# A minibinder interface on a YjjG-family pyrimidine nucleotidase

Target, a noncanonical pyrimidine nucleotidase of the YjjG family from Chloroflexota (possibly one domain of the protein): MGHPGDWRATGRNPKGGLSALKYTWLLFDADDTLLDFPKAEADALRWALEQSGLPFRPEFFDLYARYNQQVWGEFERGEVTSQELRIKRFRLFFDELGIPADPQAVSPLYLRNLALGADLLPGALDVIEKLKGRCHLALITNGLADVQRPRLARSPLRDSFEKIFISEELGVAKPSPAYFEIVFREIGQPPKSSVLIIGDSLTSDIKGGLDYGIDTCWYNPKRKATDLPVTYQVSHLQELPPLLGC

Starting design, a 69-residue minibinder: MKSILEKFLDGEMSSEEFLEKLKEKVGEDDPLFSEMSHFIEEAGADVSVFKYWYENGDPLMQAIAEKLK

Structure prediction before any mutation:
């Protein structure tokens, strides 16, 4: 039978102060699961445009967000590199608006401002604190290293994760099985049945977990529908500790 | 011997003192000063992000380091 340090522990706790949890490792997505990416994105866009002497209007925000999401989708499919992504989203944005701005000048300002945006989503801190010490926690993200590492370091979650996996550093991205092969190697090859991925993205987190053969928890605060066979679905992060036996 | 930038990044110099020294070197109208002023204001008390940027070769940090040699 397992002990608290035994990632294979399941079922009845043989006895002690600590309960045996089904999962020994929780793989948390960062943006739109724990971190308030829309707020960070909005602030970074506004500041980068202002620093560049360009006007900001509220409708620019939704337009940029759509191009950003489009190009991140291209990155997930392997159609652009992270370096191409940094420029392409601004090229699309400025071309749409007819603004003769240089994406190579604006993108670094945007990224520096984005790196300062470390606000958490509701319940993230409380939930992570309840789970810390009960199971191993890893952060998994399809982000840029020079953005995600400072954002985590500035947040209350800076010391909460035993391992941090950033797609740009690994050279592969969610949902690719290669991403998860690296993750599993680095966390000691636990049984797949003892690992849970928690994320908001059906195309990266959930598809990646399903394809790799691990249980999935879809964080779905907007209560969207899906036909994907998720293991769990939560609308509030606070649902996680009781769901997991904490 | 630590440079002015290194003293700031290591917490041995205040943000206010650092910006005054940067302004003295490059001038108030220089983009290096205006950009760094913005990022210091937005970072607030936790300036550790600038050390991260410097250690990873960030062009703004490298340009400032060169000017403050």
């Amino acid at each position: 039978m397992g002990h608290p340090g035994d990632w294979r522990a399941t079922g009845r706790n043989p006895k002690g102060g600590l309960s045996a949890l089904k999962y020994t490792w929780l793989l948390f997505d960062a943006d739109d699961t724990l971190l308030d990416f829309p707020k960070a994105e909005a602030d970074a866009l506004r500041w980068a445009l202002e620093q560049s002497g360009l006007p900001f209007r509220p409708e620019f925000f939704d337009l940029y967000a759509r191009y950003n999401q489009q190009v991140w989708g291209e990155f997930e499919r392997g159609e652009v590199t992270s370096q191409e992504l940094r420029i392409k989203r601004f090229r699309l944005f400025f071309d749409e608006l007819g603004i003769p701005a240089d994406p190579q000048a604006v993108s670094p300002l945007y990224l520096r401002n984005l790196a300062l945006g470390a606000d958490l989503l509701p319940g993230a801190l409380d939930v992570i604190e309840k789970l810390k010490g009960r199971c191993h926690l890893a952060l998994i993200t399809n982000g840029l290293a020079d953005v995600q590492r400072p954002r985590l370091a500035r947040s209350p979650l800076r010391d909460s994760f035993e391992k941090i996996f950033i797609s740009e550093e690994l050279g592969v991205a969610k949902p690719s099985p290669a991403y998860f092969e690296i993750v599993f190697r680095e966390i000691g090859q636990p049984p797949k049945s003892s690992v849970l991925i928690i994320g908001d993205s059906l195309t990266s987190d959930i598809k990646g977990g399903l394809d790799y053969g691990i249980d999935t928890c879809w964080y779905n605060p907007k209560r969207k529908a899906t036909d994907l066979p998720v293991t769990y679905q939560v609308s509030h992060l606070q649902e996680l500790p009781p769901l997991l036996g904490c | 011997m630590k440079s002015i930038l290194e003293k700031f990044l290591d917490g041995e110099m205040s943000s206010e003192e650092f910006l005054e020294k940067l302004k003295e070197k490059v001038g108030e109208d220089d983009p290096l000063f205006s950009e760094m002023s913005h990022f210091i204001e937005e970072a607030g008390a936790d300036v550790s992000v600038f050390k991260y940027w410097y250690e990873n070769g960030d062009p703004l940090m490298q340009a400032i380091a060169e000017k403050l040699k």

The site was mostly helical. It ran from the target's W47 and Q51, through a stretch carrying L109, R112, N113 and L116, to A145, D146, R149, P150 and R154. The binder faced it with helices 3, 4 and 5 and the loops between them.

All structures and outcomes here came from computational prediction, and none was measured in an assay. Each step made one or two replacements in the running best and was compared with it.

## Helix 3 and the surface around target R112

Step 1, H38F/F39I, ranked far lower than the starting design. In binder helix 3, H38 had rested against the target's W47 and Q51 and hydrogen-bonded to N113, while F39 lay against R112 and N113. The variant could not be placed reliably on the target. Phenylalanine cannot make the histidine's hydrogen bond, and isoleucine branches close to the backbone, but their effects could not be separated.

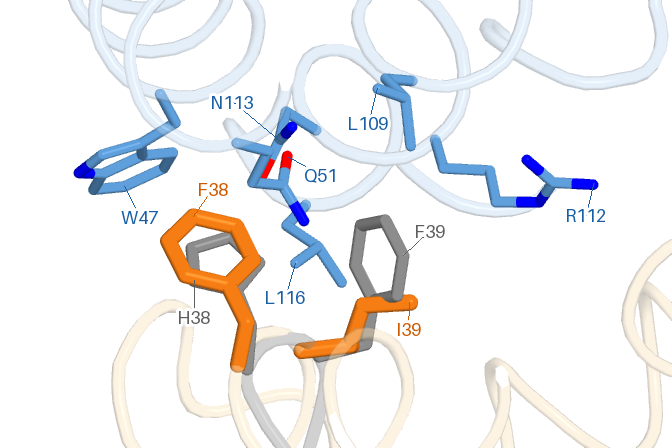
H38F/F39I laid onto the earlier pose near target W47, Q51, R112 and N113, with old side chains in gray, new ones in orange and target residues in blue. In every panel, a dashed line is a polar contact in that particular model; the text goes by what most predictions agree on, which may be fewer bonds.

In step 2, F39R/D58W greatly reduced predicted binding and left the pose uncertain. Binder F39 and the loop residue D58 had both met the target's R112, the latter through a salt bridge. The replacements put a positive charge near that arginine and removed a negative one, and either could have been costly.

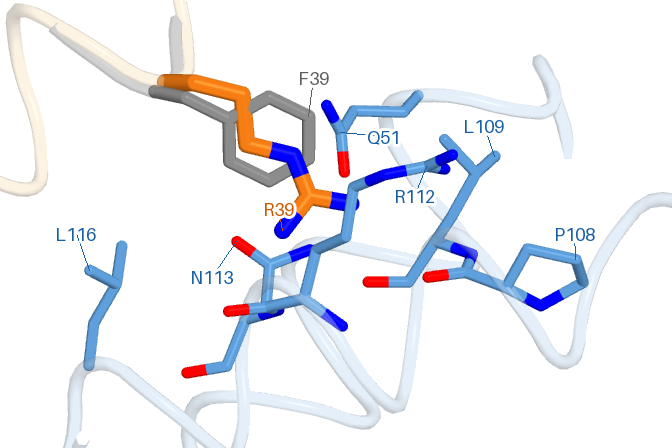
F39R, from the F39R/D58W variant, laid onto the earlier pose beside target R112, N113 and L116.

Step 3, F39L, was predicted to bind far better and became the running best. The leucine kept the contact with target R112 but no longer touched N113, and binder E35 gained a salt bridge to R112. The contacts of binder H38 with Q51 and of E42 with W47 were lost. A smaller hydrophobic side chain may have let R112 settle where E35 could reach it.

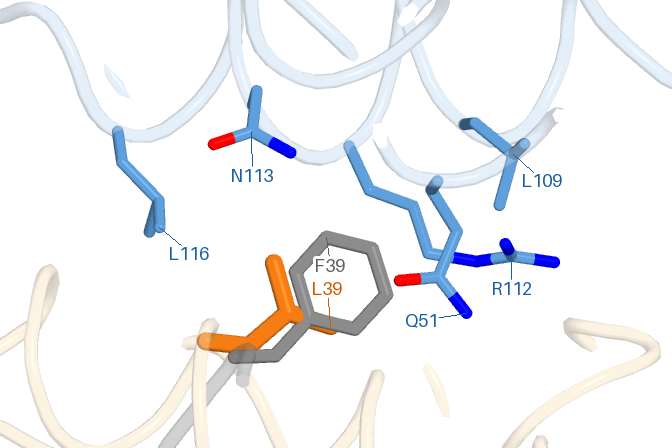
F39L among target L109, R112, N113 and L116.

With E35A in step 4, predicted affinity was much lower, and the glutamate was retained. From helix 3 it had touched target L109 as well as pairing with R112, whereas alanine contacted only W47. Losing both the charge and the reach of this side chain probably explained the drop.

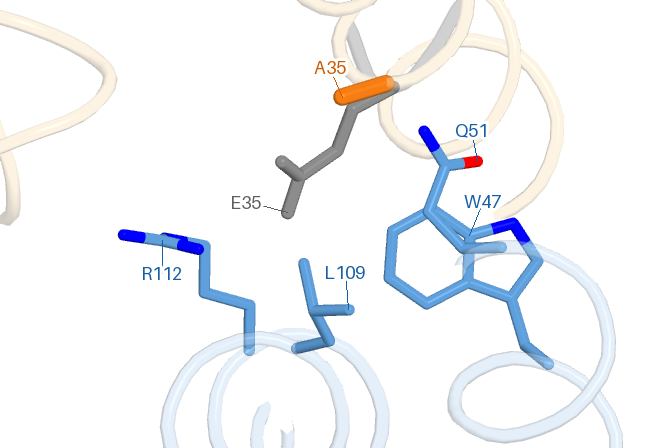
E35A with target W47, L109 and R112.

## The end of helix 3 and the adjoining loop

Step 5, A43R, improved predicted binding and was carried forward with F39L. Binder A43 had contributed only a backbone hydrogen bond to target R154. The arginine lay against W47 and L116 and hydrogen-bonded to both the side chain and the backbone of N113. Binder G44 took over the bond to R154, and the H38–Q51 and E42–W47 contacts returned. Arginine appeared to suit this spot because its long stem could cover hydrophobic surface while its tip reached polar partners.

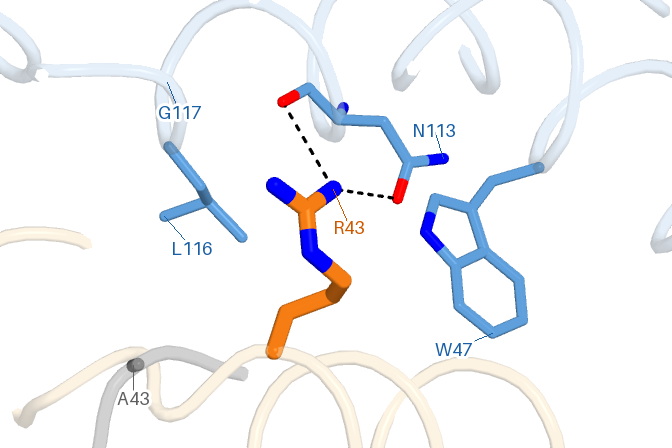
A43R near target W47, N113 and L116, with the old binder laid onto the new pose.

L39N/G44T, in step 6, was predicted to destabilize the complex severely, and no dependable pose emerged. Asparagine put a polar amide where binder L39 had leaned on target R112. Threonine restricted the loop at G44, whose backbone had bonded to R154. Either poorer packing or a strained loop could have been responsible.

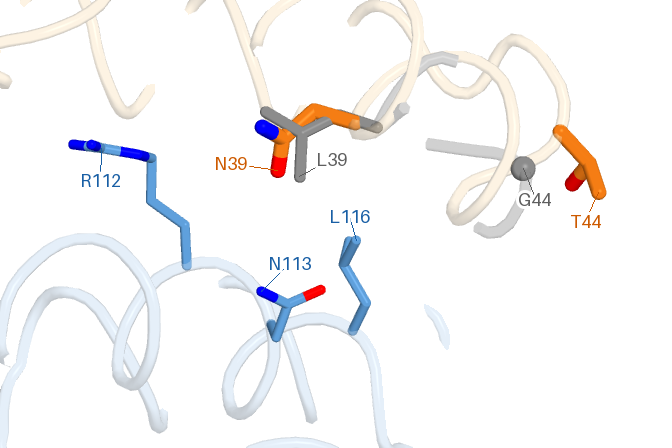
L39N/G44T laid onto the earlier pose, with target R112, N113 and L116.

## Contacts along helices 3, 4 and 5

Step 7, W53Y, ranked far below the running best. Binder W53, in helix 4, had lain against target R112 and A115 and hydrogen-bonded to the backbone of D146, linking two parts of the site. With tyrosine, the binder's placement became uncertain. Although also aromatic, tyrosine is smaller and holds its hydrogen-bond donor in a different place, so it probably could not serve both parts at once.

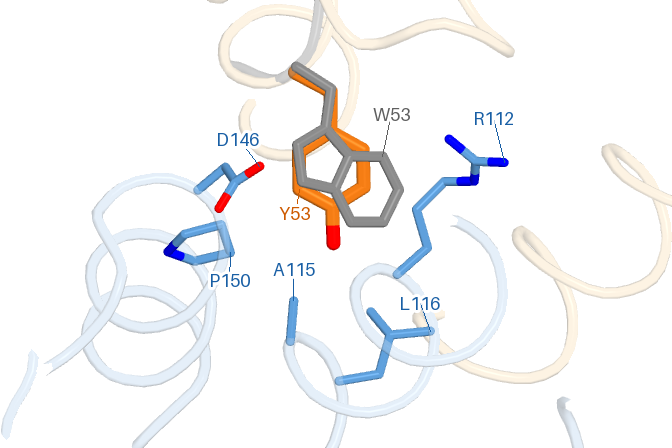
W53Y laid onto the earlier pose among target R112, A115 and D146.

In step 8, E35D/L60A was predicted to bind far worse and yielded no trustworthy pose. Both replacements shortened binder side chains that had touched target R112. Aspartate kept the charge of E35 with less reach, and alanine removed most of the hydrophobic surface of L60 in helix 5. Their individual costs remained unknown.

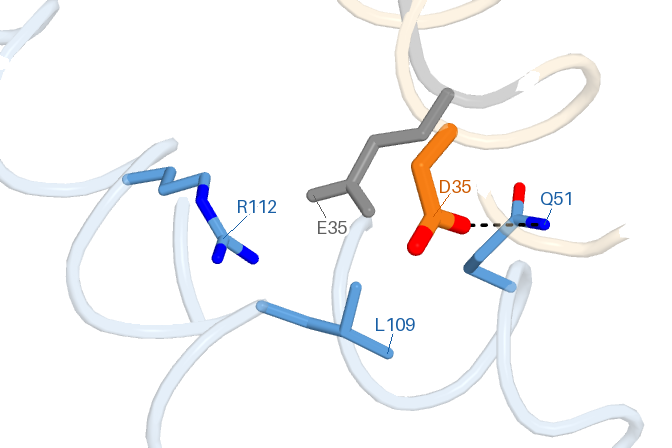
E35D, from the E35D/L60A variant, near target L109 and R112.

Predicted binding fell sharply with H38T in step 9, and the complex could not be modelled with confidence. Threonine can form hydrogen bonds, but it was probably too short to reach target N113 and lacked a ring to set against W47 and Q51. Together with step 1, this suggested that the position needed both a ring and a polar group, although only this step changed it alone.

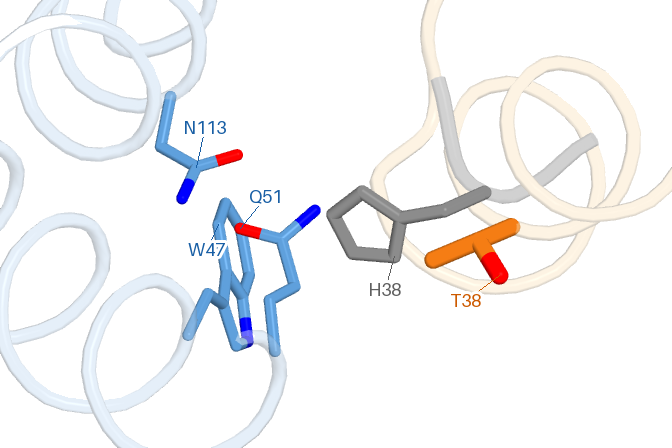
H38T beside target W47, Q51 and N113.

Step 10, Y52V, gave a much lower predicted affinity. In helix 4, binder Y52 had covered target D146, R149 and P150. The variant adopted a different pose, with V52 against target Q238 and E239. Binder H38 lost its contacts with W47 and N113, and E42 also left W47. The large ring thus seemed to help anchor the binder at the original site.

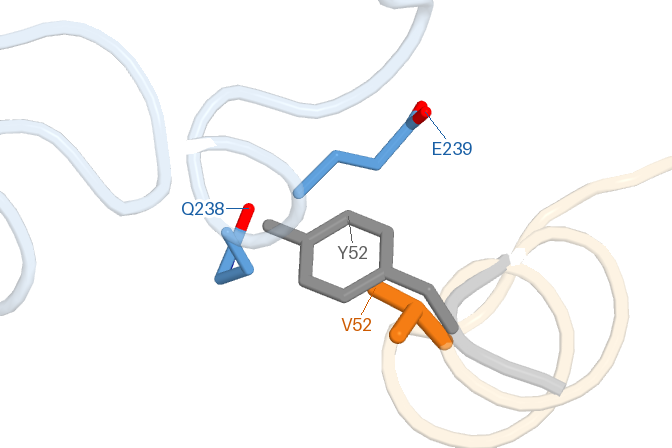
Y52V near target Q238 and E239, with the old binder laid onto the new pose.

## Side chains around target R154, R112 and P150

In step 11, S34K/D46E ranked higher and became the running best, keeping F39L and A43R. Binder position 34, in helix 3, had no consistent target contact as either serine or lysine. In the loop, D46 had only grazed target R154, whereas the longer E46 lay against it and formed a salt bridge. That extra reach was the likelier source of the gain, but neither replacement was tested alone.

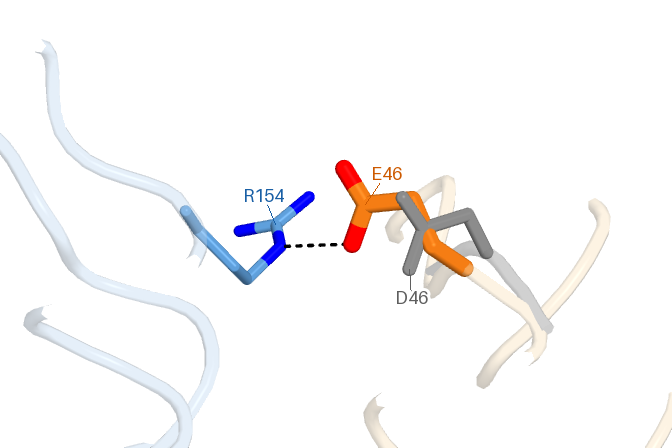
D46E, from the S34K/D46E variant, beside target R154.

Step 12, E46T/D58N, was predicted to destabilize the complex greatly, and the pose was unresolved. The binder's loop acids E46 and D58 had formed salt bridges with target R154 and R112, respectively, and both became neutral. The result was consistent with a need for negative charge opposite these arginines, without showing which pairing mattered more.

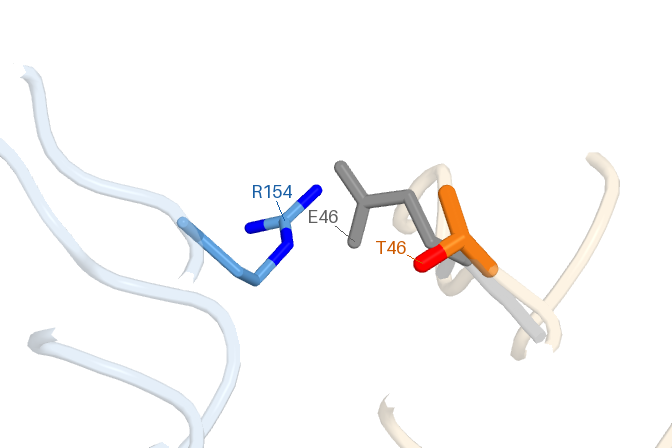
E46T, from the E46T/D58N variant, laid onto the earlier pose beside target R154.

With L60E in step 13, predicted binding was reduced, and the leucine stayed. The glutamate preserved the contact with target R112 and added a salt bridge, so the contacts alone did not explain the result. Binder E35 and D58 already paired with that arginine, and another acid may have crowded like charges together while giving up useful hydrophobic surface.

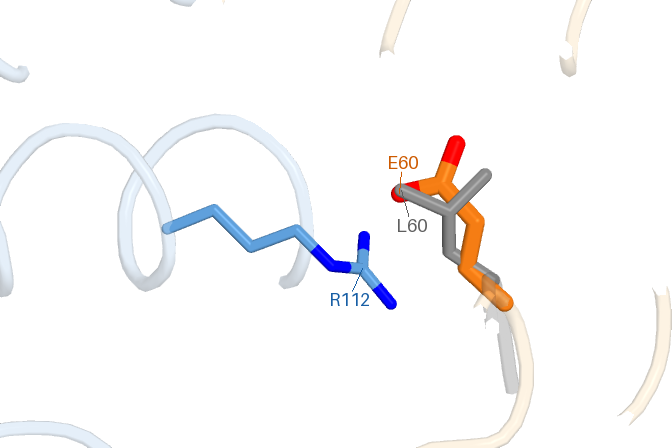
L60E beside target R112.

L39E/E46M, in step 14, ranked far lower and had no reliable placement on the target. Glutamate introduced a charge where binder L39 had offered a nonpolar surface to target R112, and methionine could not keep the salt bridge from position 46 to R154. Either change might have accounted for the loss.

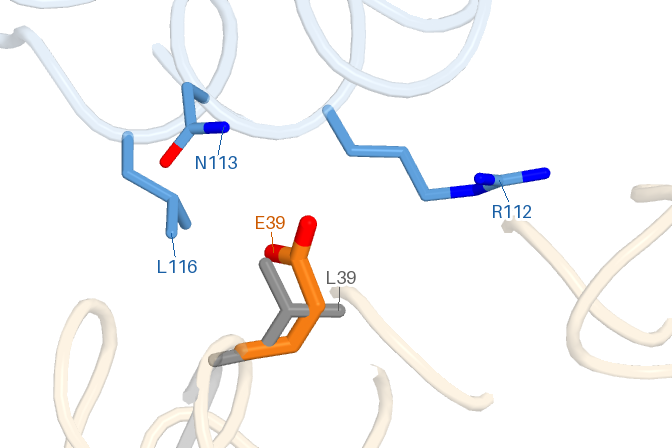
L39E, from the L39E/E46M variant, laid onto the earlier pose near target R112, N113 and L116.

Step 15, Y52T, was predicted to bind worse. In the running best, binder Y52 had spread across target A145, D146, R149 and P150 and hydrogen-bonded to the backbone of A145. Threonine merely brushed P150, and a new hydrogen bond from binder N56 to D146 did not make up the difference. The penalty was smaller than with valine, but neither short side chain appeared able to fill the tyrosine's place.

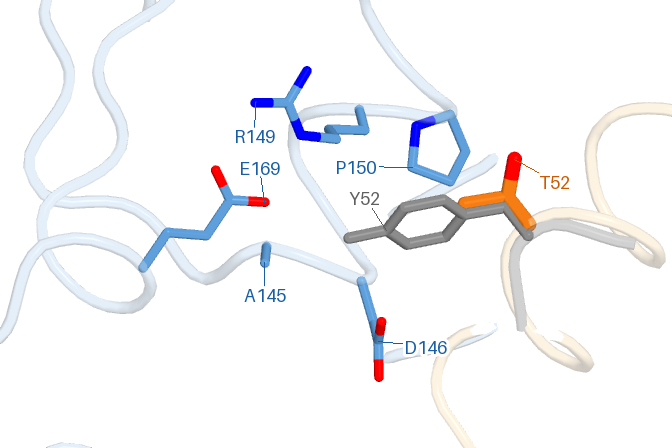
Y52T with target A145, D146, R149 and P150.

In step 16, E35K lowered predicted affinity sharply and left the binder without a well-defined pose. Binder E35 had touched target L109 and R112 and formed a salt bridge with the latter. Lysine offered length with the opposite charge, and was probably repelled by R112. With the alanine and aspartate variants, this pointed to a preference for a long acidic side chain.

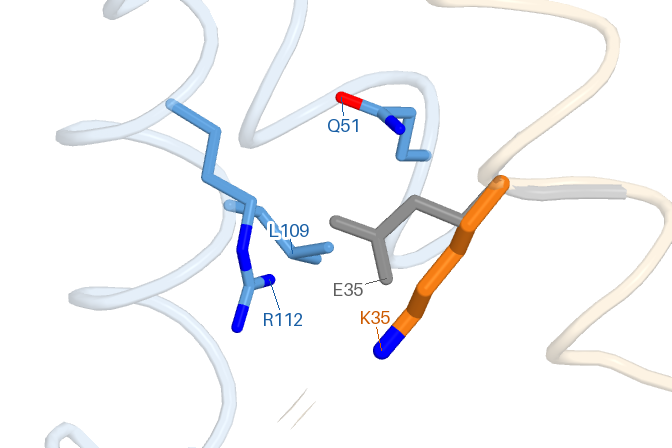
E35K laid onto the earlier pose near target L109 and R112.

## The resulting interface

The best design overall came from step 11 and carried S34K/F39L/A43R/D46E. It ranked far higher than the starting design, and its interface was predicted with confidence.

Final design: MKSILEKFLDGEMSSEEFLEKLKEKVGEDDPLFKEMSHLIEERGAEVSVFKYWYENGDPLMQAIAEKLK

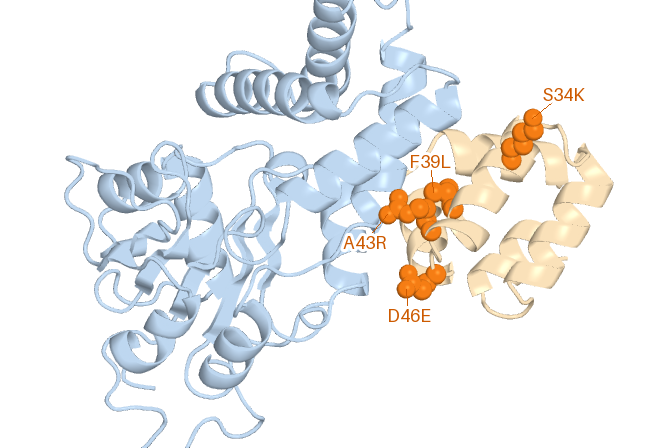
The whole final complex, with the target in pale blue, the binder in pale orange and the side chains changed by S34K/F39L/A43R/D46E as orange spheres.

The predictions favored surrounding target R112 with a mix of acidic and hydrophobic side chains. Binder E35 and D58 supplied the charge, and L39, W53 and L60 the packing. Leucine was much preferred to phenylalanine at position 39, and tryptophan, which also reached the backbone of target D146, to tyrosine at 53.

Around target W47 and N113, the predictions favored side chains that could both pack and hydrogen-bond, namely histidine at 38 and arginine at 43. The target's A145, D146, R149 and P150 were best served by the broad ring and hydroxyl of binder Y52. Opposite target R154, a long acid at 46 appeared useful, although the evidence for E46, as for D58, came only from paired replacements. Binder E42, A45 and V49 added packing against target W47, L116 and P150 but were never varied.

The predictions disfavored smaller side chains at binder positions 38, 52 and 53, removal or reversal of the charge at 35, and an extra acid at 60, even though it formed a salt bridge. Polar or charged residues at 39 and threonine at 44 also appeared in much lower-ranking designs, though always alongside another replacement.